# Shaping a minibinder against a CLIC N-terminal domain-containing protein

The binder covers a largely helical surface of a CLIC N-terminal domain-containing protein from Chromadorea. Aromatic and aliphatic side chains lie beside a cluster of glutamates, with a loop of mixed charge along one edge. The starting design meets this surface with three helices in 65 residues.

Target sequence: MADDYQVSQQYENGHHHDSENGTYKPLLELYVKASGIDSKRIGACLFCQEFWMELYALYEIGLVRVEVKTVNINSEAFKRNFLGAQPPIMIEQEKNATYTDNREIEGRIFHLAKEFQVPLFEKDQVVEKKIESLYRNFKLFVRAKAEYDKEKAQSTSMDDLPAQIKSTYNKVVEQLATIDQ

Starting binder: MSLKELLKEFYKIFYEKMVKKFGVKPIENKKDLDKEIEELEKELIEGNKRYFRRMVYFYKRYKKS

A model of the two together, with the target as the first chain:
């Protein structure tokens, strides 16, 4: 009864809740490492891809506007404009804010998700168990190879690794190949 | 199958579902793609559990679509 009253008043009066409602969509610009081959193409950078995926999750559900720009980290214009910072870099021009530290970028993205009460990457118990197993096997492989390479004083190719170490690697590959099943 | 082949599949899906929408071009030359995937593999080896979680959730959400 009181709730119907409030809804009716809001409908008639037209409320602007710039700070709390979803009518305003922040514009977030993500600058990502370009390929060394062509500055218009995406380069290999896990943090760039991670924040792109996080921003895309917010973008896909309509909470933010997103622009992505590739940058050549060796260009004079990039060095001048960002004063030695490295991709990923996020800019929110409407707030006159530049986020160059990965933790600052993540903090802003998750703050937006929390502000809009939207959980990013909601946990799934089955998926989390698969991630735990995958990560455990991956760490076992990385550690075993590192110890073997230290003993051999060289970086050993995958073909030359002992069967036990290869088996752990093959388990990781299988887990990744079937992760969506 | 190798980790590199799985990362190429991830890159392809990432491009198709996300990168393309923002006007950023994929790497089309096979040799050039191989080089970028090798660098990504090196970063993944040095990565942490958080990146794996992001990649897994991305795969589950977008690999079939």

The structures and binding effects described here, however reasonable, are computed rather than measured. Each mutant is made from the current lead, the best design so far, and compared with it. Mutations are always in the binder.

## 1. Phe22→Leu/Glu36→Tyr/Lys49→Phe

The mutant Phe22→Leu/Glu36→Tyr/Lys49→Phe is predicted to bind more tightly than the starting design. Leu22 keeps the phenylalanine's contacts with target Trp52 and Val68, but exchanges target Tyr56, Tyr59 and Val66 for Gln9, Gln10 and Tyr11. Glu36 hydrogen-bonds to target Ser35 and the Ala44 backbone, whereas Tyr36 rests against Ala44 and bonds to Gln49. Phe49 gives up a salt bridge to target Glu132 and touches Ile131 as well as Tyr135.

Added nonpolar contact may contribute, though no single mutation can take the credit. All three are carried forward in the new lead.

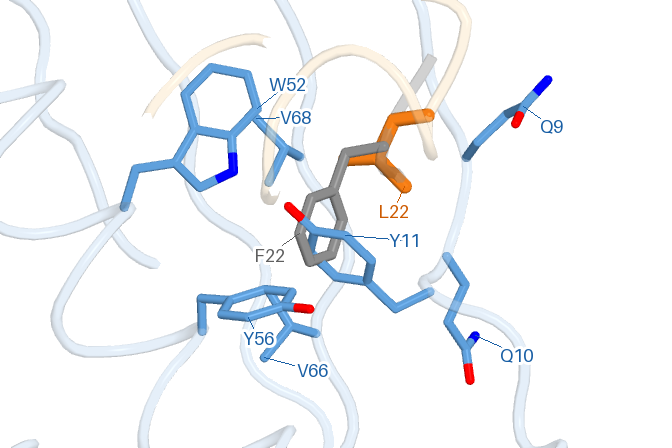
Phe22→Leu, with the old side chain gray, the new one orange, and target residues, including Tyr11, Trp52 and Val68, blue. Each close-up shows one of several predicted models, with close polar atoms joined by dashes; only those that persist from model to model count as bonds in the text.

## 2. Leu22→Lys

Leu22→Lys is expected to hurt binding. The lysine stays beside target Gln9, Gln10 and Tyr11 and forms hydrogen bonds to the target backbone, but loses the leucine's contacts with target Trp52 and Val68. The polar bonds probably fail to repay the lost hydrophobic packing, and Leu22 stays.

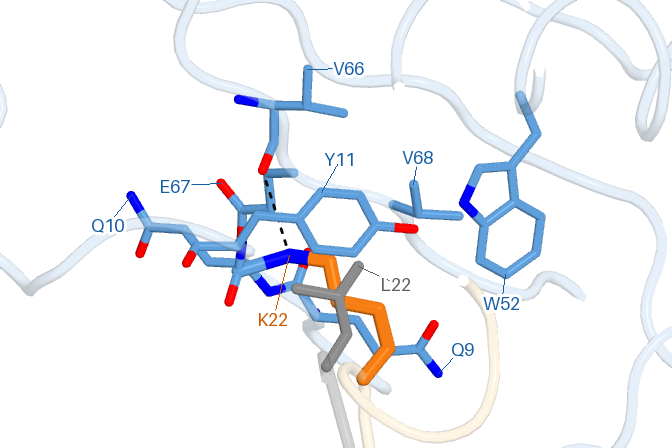
Leu22→Lys among target Gln9, Gln10, Tyr11, Trp52 and Val68.

## 3. Leu6→Val/Glu39→Ile

With Leu6→Val/Glu39→Ile, the design is predicted to bind more weakly. Val6 still touches target Leu176, and Ile39 adds target Leu46 to the glutamate's contact with Ala44. Elsewhere, binder Phe14 loses target Trp52, and binder Met18 and Lys21 lose target Tyr11. Contacts at the mutated positions do not explain the decline. Neither mutation is kept.

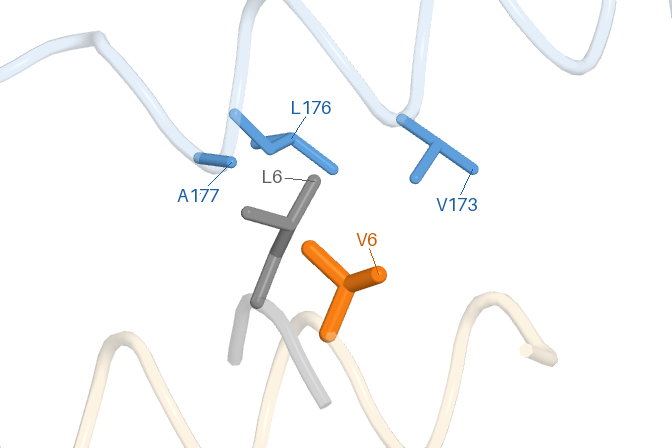
Leu6→Val near target Val173, Leu176 and Ala177, with the old binder superimposed on the new pose.

## 4. Leu40→Phe/Phe58→Asp/Lys64→Arg

Leu40→Phe/Phe58→Asp/Lys64→Arg is expected to hurt greatly. In helix 2, position 40 trades target Leu46 for Ala44 and Gln49. In helix 3, Phe58 lies against target Met53, whereas Asp58 only grazes Met53 and Ala57. Neither side chain at position 64 engages the target consistently. A carboxylate facing nonpolar surface is a plausible cause, although its effect is not isolated. The current lead stands.

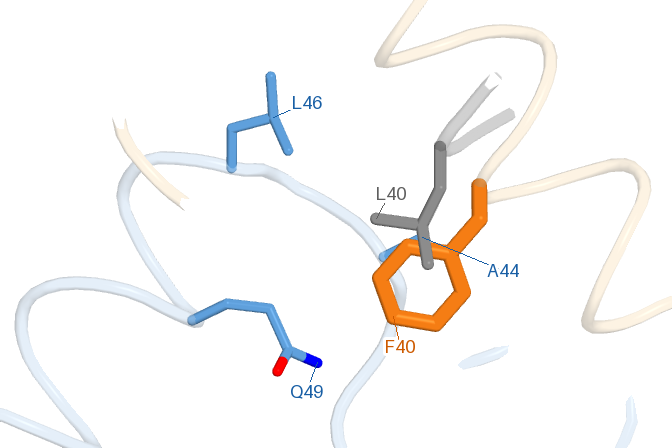
Leu40→Phe beside target Ala44, Leu46 and Gln49.

## 5. Glu28→Leu/Leu44→Asn/Tyr59→Arg

The mutant Glu28→Leu/Leu44→Asn/Tyr59→Arg is predicted to bind far more weakly and is set aside. In the current lead, Glu28 forms a salt bridge with target Arg41, Leu44 touches target Phe138, and binder Tyr59 has no consistent partner. The mutant cannot be placed reliably on the target, so its contacts, and the share of each mutation in the loss, are unknown.

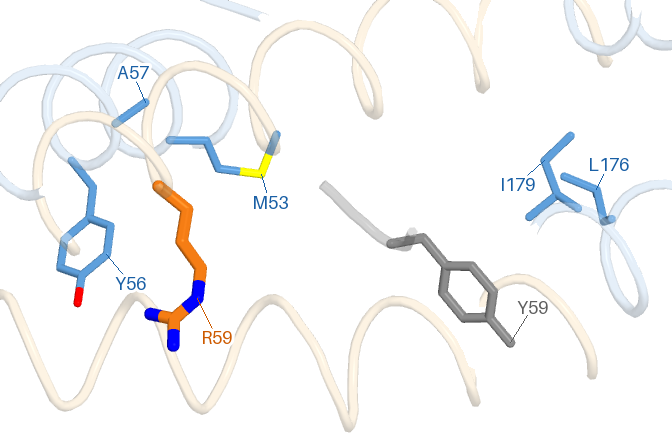
Tyr59→Arg near target Met53, Leu176 and Ile179, with the mutant superimposed on the earlier design's pose.

## 6. Leu6→Ile

Leu6→Ile is expected to help. In the current lead, this helix 1 leucine touches only target Leu176, while isoleucine reaches Val173 and Ala177 too. The two side chains are isomers, so the position of the branch probably improves the fit to the target helix. Distant gains, including binder Ile45 against target Met158, may also contribute. This mutant becomes the current lead.

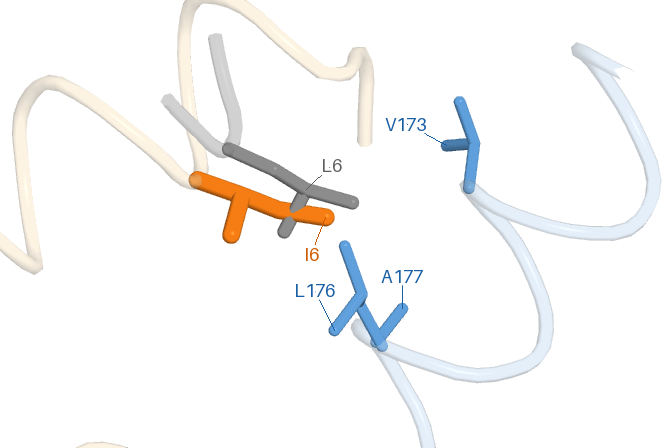
Leu6→Ile with target Val173, Leu176 and Ala177.

## 7. Met1→Arg/Leu22→Trp

Weaker binding is predicted for Met1→Arg/Leu22→Trp. Position 1 merely brushes target Val173 in either form. Trp22 spreads across target Trp52, Tyr56, Tyr59 and Val66 through Val68, but leaves the leucine's partners Gln9, Gln10 and Tyr11. Binder Met18 and Lys21 also lose target Tyr11. Releasing that loop may cost more than the large ring gains, and both mutations are dropped.

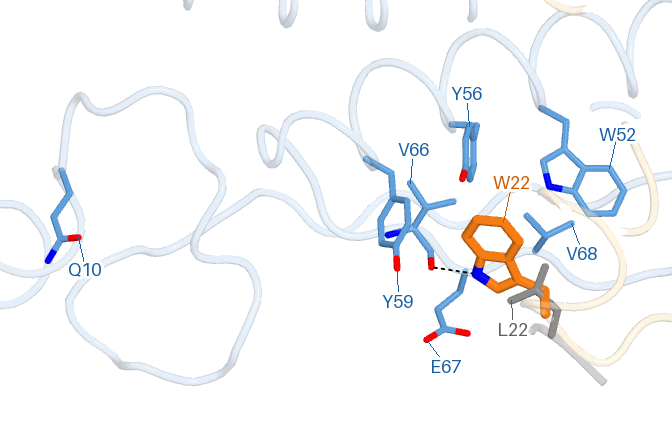
Leu22→Trp among target Gln10, Trp52, Tyr56, Tyr59 and Val68.

## 8. Phe10→Leu/Glu43→Asp

The pair Phe10→Leu/Glu43→Asp yields a design predicted to bind more tightly. Leu10 preserves the contact with target Met53. The shorter Asp43 only skims target Leu46, giving up the glutamate's packing with Cys45 and Leu46 and its bond to the Leu46 backbone.

These local changes offer no clear explanation. The benefit may arise elsewhere, since binder Val19 now touches target Ile42 and binder Lys25 pairs with the Ile42 backbone. Both mutations join the current lead.

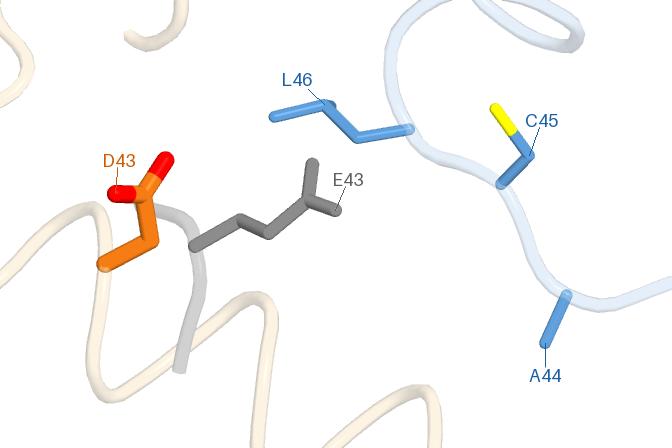
Glu43→Asp beside target Ala44, Cys45 and Leu46.

## 9. Phe14→Leu/Phe58→Ser

Phe14→Leu/Phe58→Ser is expected to hurt severely. Leu14 retains target Gln49, Trp52 and Met53 as neighbors. Ser58 replaces the ring's packing against target Met53 and Glu54 with a hydrogen bond to Glu50. Both mutations remove aromatic bulk around target Met53, probably leaving it less well covered, though their effects cannot be separated. Both phenylalanines stay.

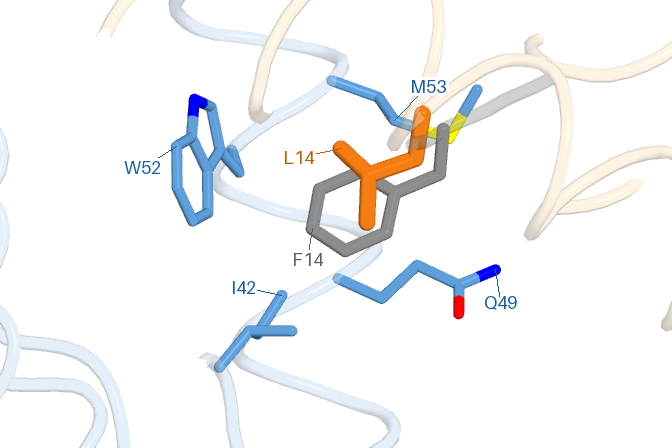
Phe14→Leu with target Ile42, Gln49, Trp52 and Met53.

## 10. Met18→Phe/Ile45→Trp/Tyr57→Trp

With Met18→Phe/Ile45→Trp/Tyr57→Trp, predicted binding is far weaker. The binder shifts on the target. Position 18 leaves target Tyr11, Met53 and Tyr56 for Ile179, and position 45 leaves target Phe141, Lys145 and Met158 for Val142. Trp57 meets target Phe121 and Val127, whereas the tyrosine has no stable partner. The original arrangement may lack room for one or more of these larger side chains. None is retained.

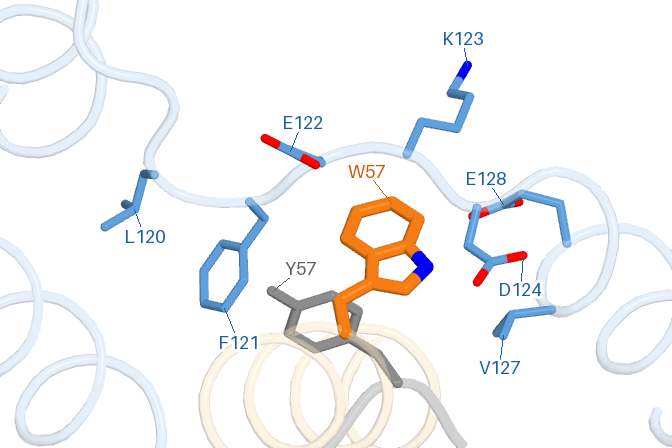
Tyr57→Trp near target Phe121, Asp124, Val127 and Glu128.

## 11. Phe14→His

Phe14→His alone is expected to hurt greatly. Histidine touches the same target residues, Gln49, Trp52 and Met53, while farther away binder Lys25 loses its salt bridge to target Asp38. Having the same neighbors need not mean interacting equally well: the smaller, polar imidazole is probably costlier to bury against tryptophan and methionine. The current lead keeps Phe14.

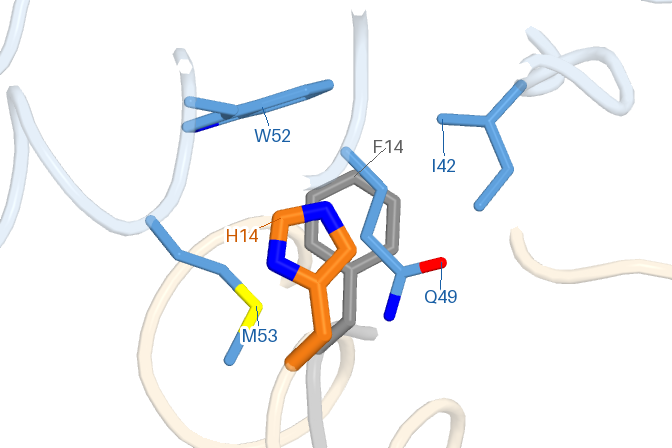
Phe14→His with target Ile42, Gln49, Trp52 and Met53.

## 12. Lys63→Ala

The Lys63→Ala mutant is predicted to bind much more weakly. Near the binder's C terminus, Lys63 forms a salt bridge with target Asp180 and a hydrogen bond to the Ala177 backbone. Alanine has neither the reach nor the charge and makes no lasting contact. The lysine, which appears to fasten this end of the binder, is retained.

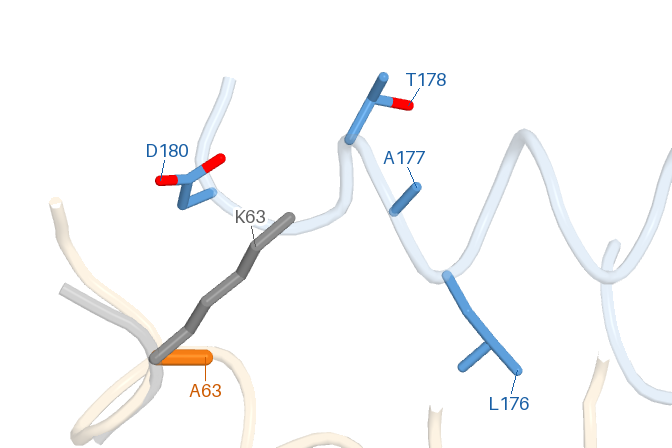
Lys63→Ala beside target Ala177, Thr178 and Asp180.

## 13. Arg54→Gln

Arg54→Gln is expected to hurt. From helix 3, the arginine forms salt bridges with target Glu50, Glu54 and Glu106 and touches Phe121. Glutamine keeps only the Phe121 contact, suggesting that a neutral amide cannot replace a positive charge in this acidic cluster. The current lead is unchanged.

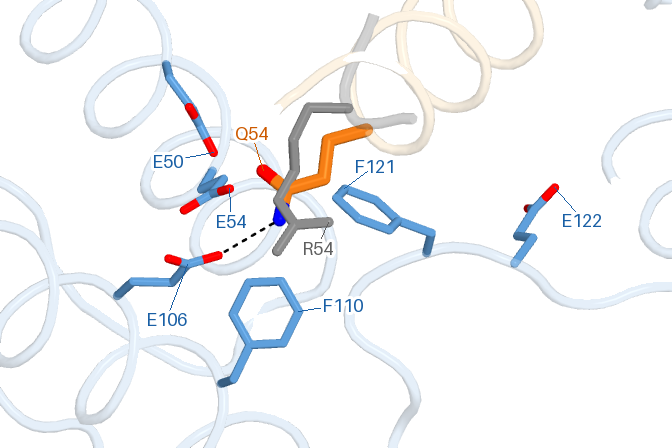
Arg54→Gln among target Glu50, Glu54, Glu106 and Phe121.

## 14. Tyr62→Glu

Much weaker binding is predicted for Tyr62→Glu. At the end of helix 3, the tyrosine lies against target Tyr56 and Glu60 and hydrogen-bonds to the latter. Glutamate holds no persistent contact, probably because it lacks the ring and is repelled by target Glu60. Tyr62 stays.

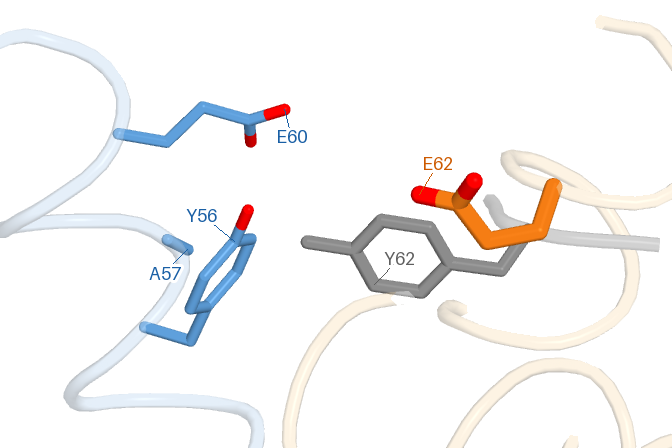
Tyr62→Glu beside target Tyr56, Ala57 and Glu60.

## 15. Lys25→Asp

The charge reversal Lys25→Asp is expected to hurt severely. In the loop after helix 1, Lys25 forms a salt bridge with target Asp38 and pairs its backbone with those of target Lys40 and Ile42, despite the nearby positive Arg41. Asp25 instead bridges to target Arg41 and hydrogen-bonds to Ser35, but the backbone pairing disappears and the binder shifts. Relieving a local repulsion apparently does not compensate for that disruption. The mutation is not kept.

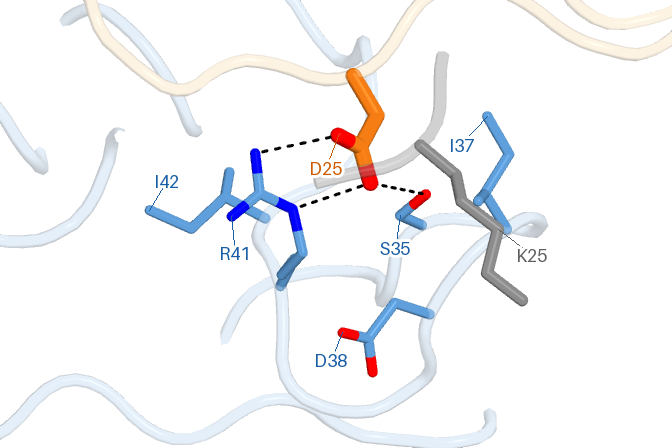
Lys25→Asp near target Ser35, Asp38, Arg41 and Ile42, with the old binder superimposed on the new pose.

## The final design

The best design overall is mutant 8, which carries Leu6→Ile/Phe10→Leu/Phe22→Leu/Glu36→Tyr/Glu43→Asp/Lys49→Phe. It is predicted to bind far more tightly than the starting design, and its interface is modelled with confidence.

Final binder: MSLKEILKELYKIFYEKMVKKLGVKPIENKKDLDKYIEELEKDLIEGNFRYFRRMVYFYKRYKKS

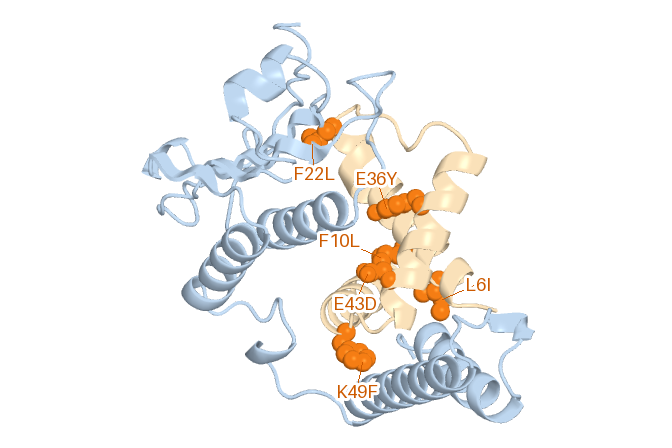
The final complex, with the target pale blue, the binder pale orange, and side chains that differ from the start as orange spheres.

## What this target wants from a binder

The predictions favor hydrophobic cover over target Trp52 and Met53, supplied by binder Phe14, Met18, Leu22 and Phe58. Shape appears to matter: leucine at position 22 spans target Trp52 and the Tyr11 loop, and isoleucine at position 6 suits target Val173 and Leu176. Binder Phe52 and Val56, never mutated, cover the patch around target Leu134 and Tyr135. Binder Leu10, Tyr36, Asp43 and Phe49 are supported only as parts of combinations.

Around this core, the predictions favor Arg54 facing the target's glutamate cluster, Lys63 facing target Asp180, Tyr62 against target Tyr56 and Glu60, and Lys25 pairing with the target loop near Asp38. They disfavor removing or reversing those positive charges, placing polar side chains at positions 14, 22 and probably 58, and putting an acid at position 62. Extra aromatic bulk at positions 18, 22, 40, 45 and 57 also warrants caution, although each was tried only alongside other mutations.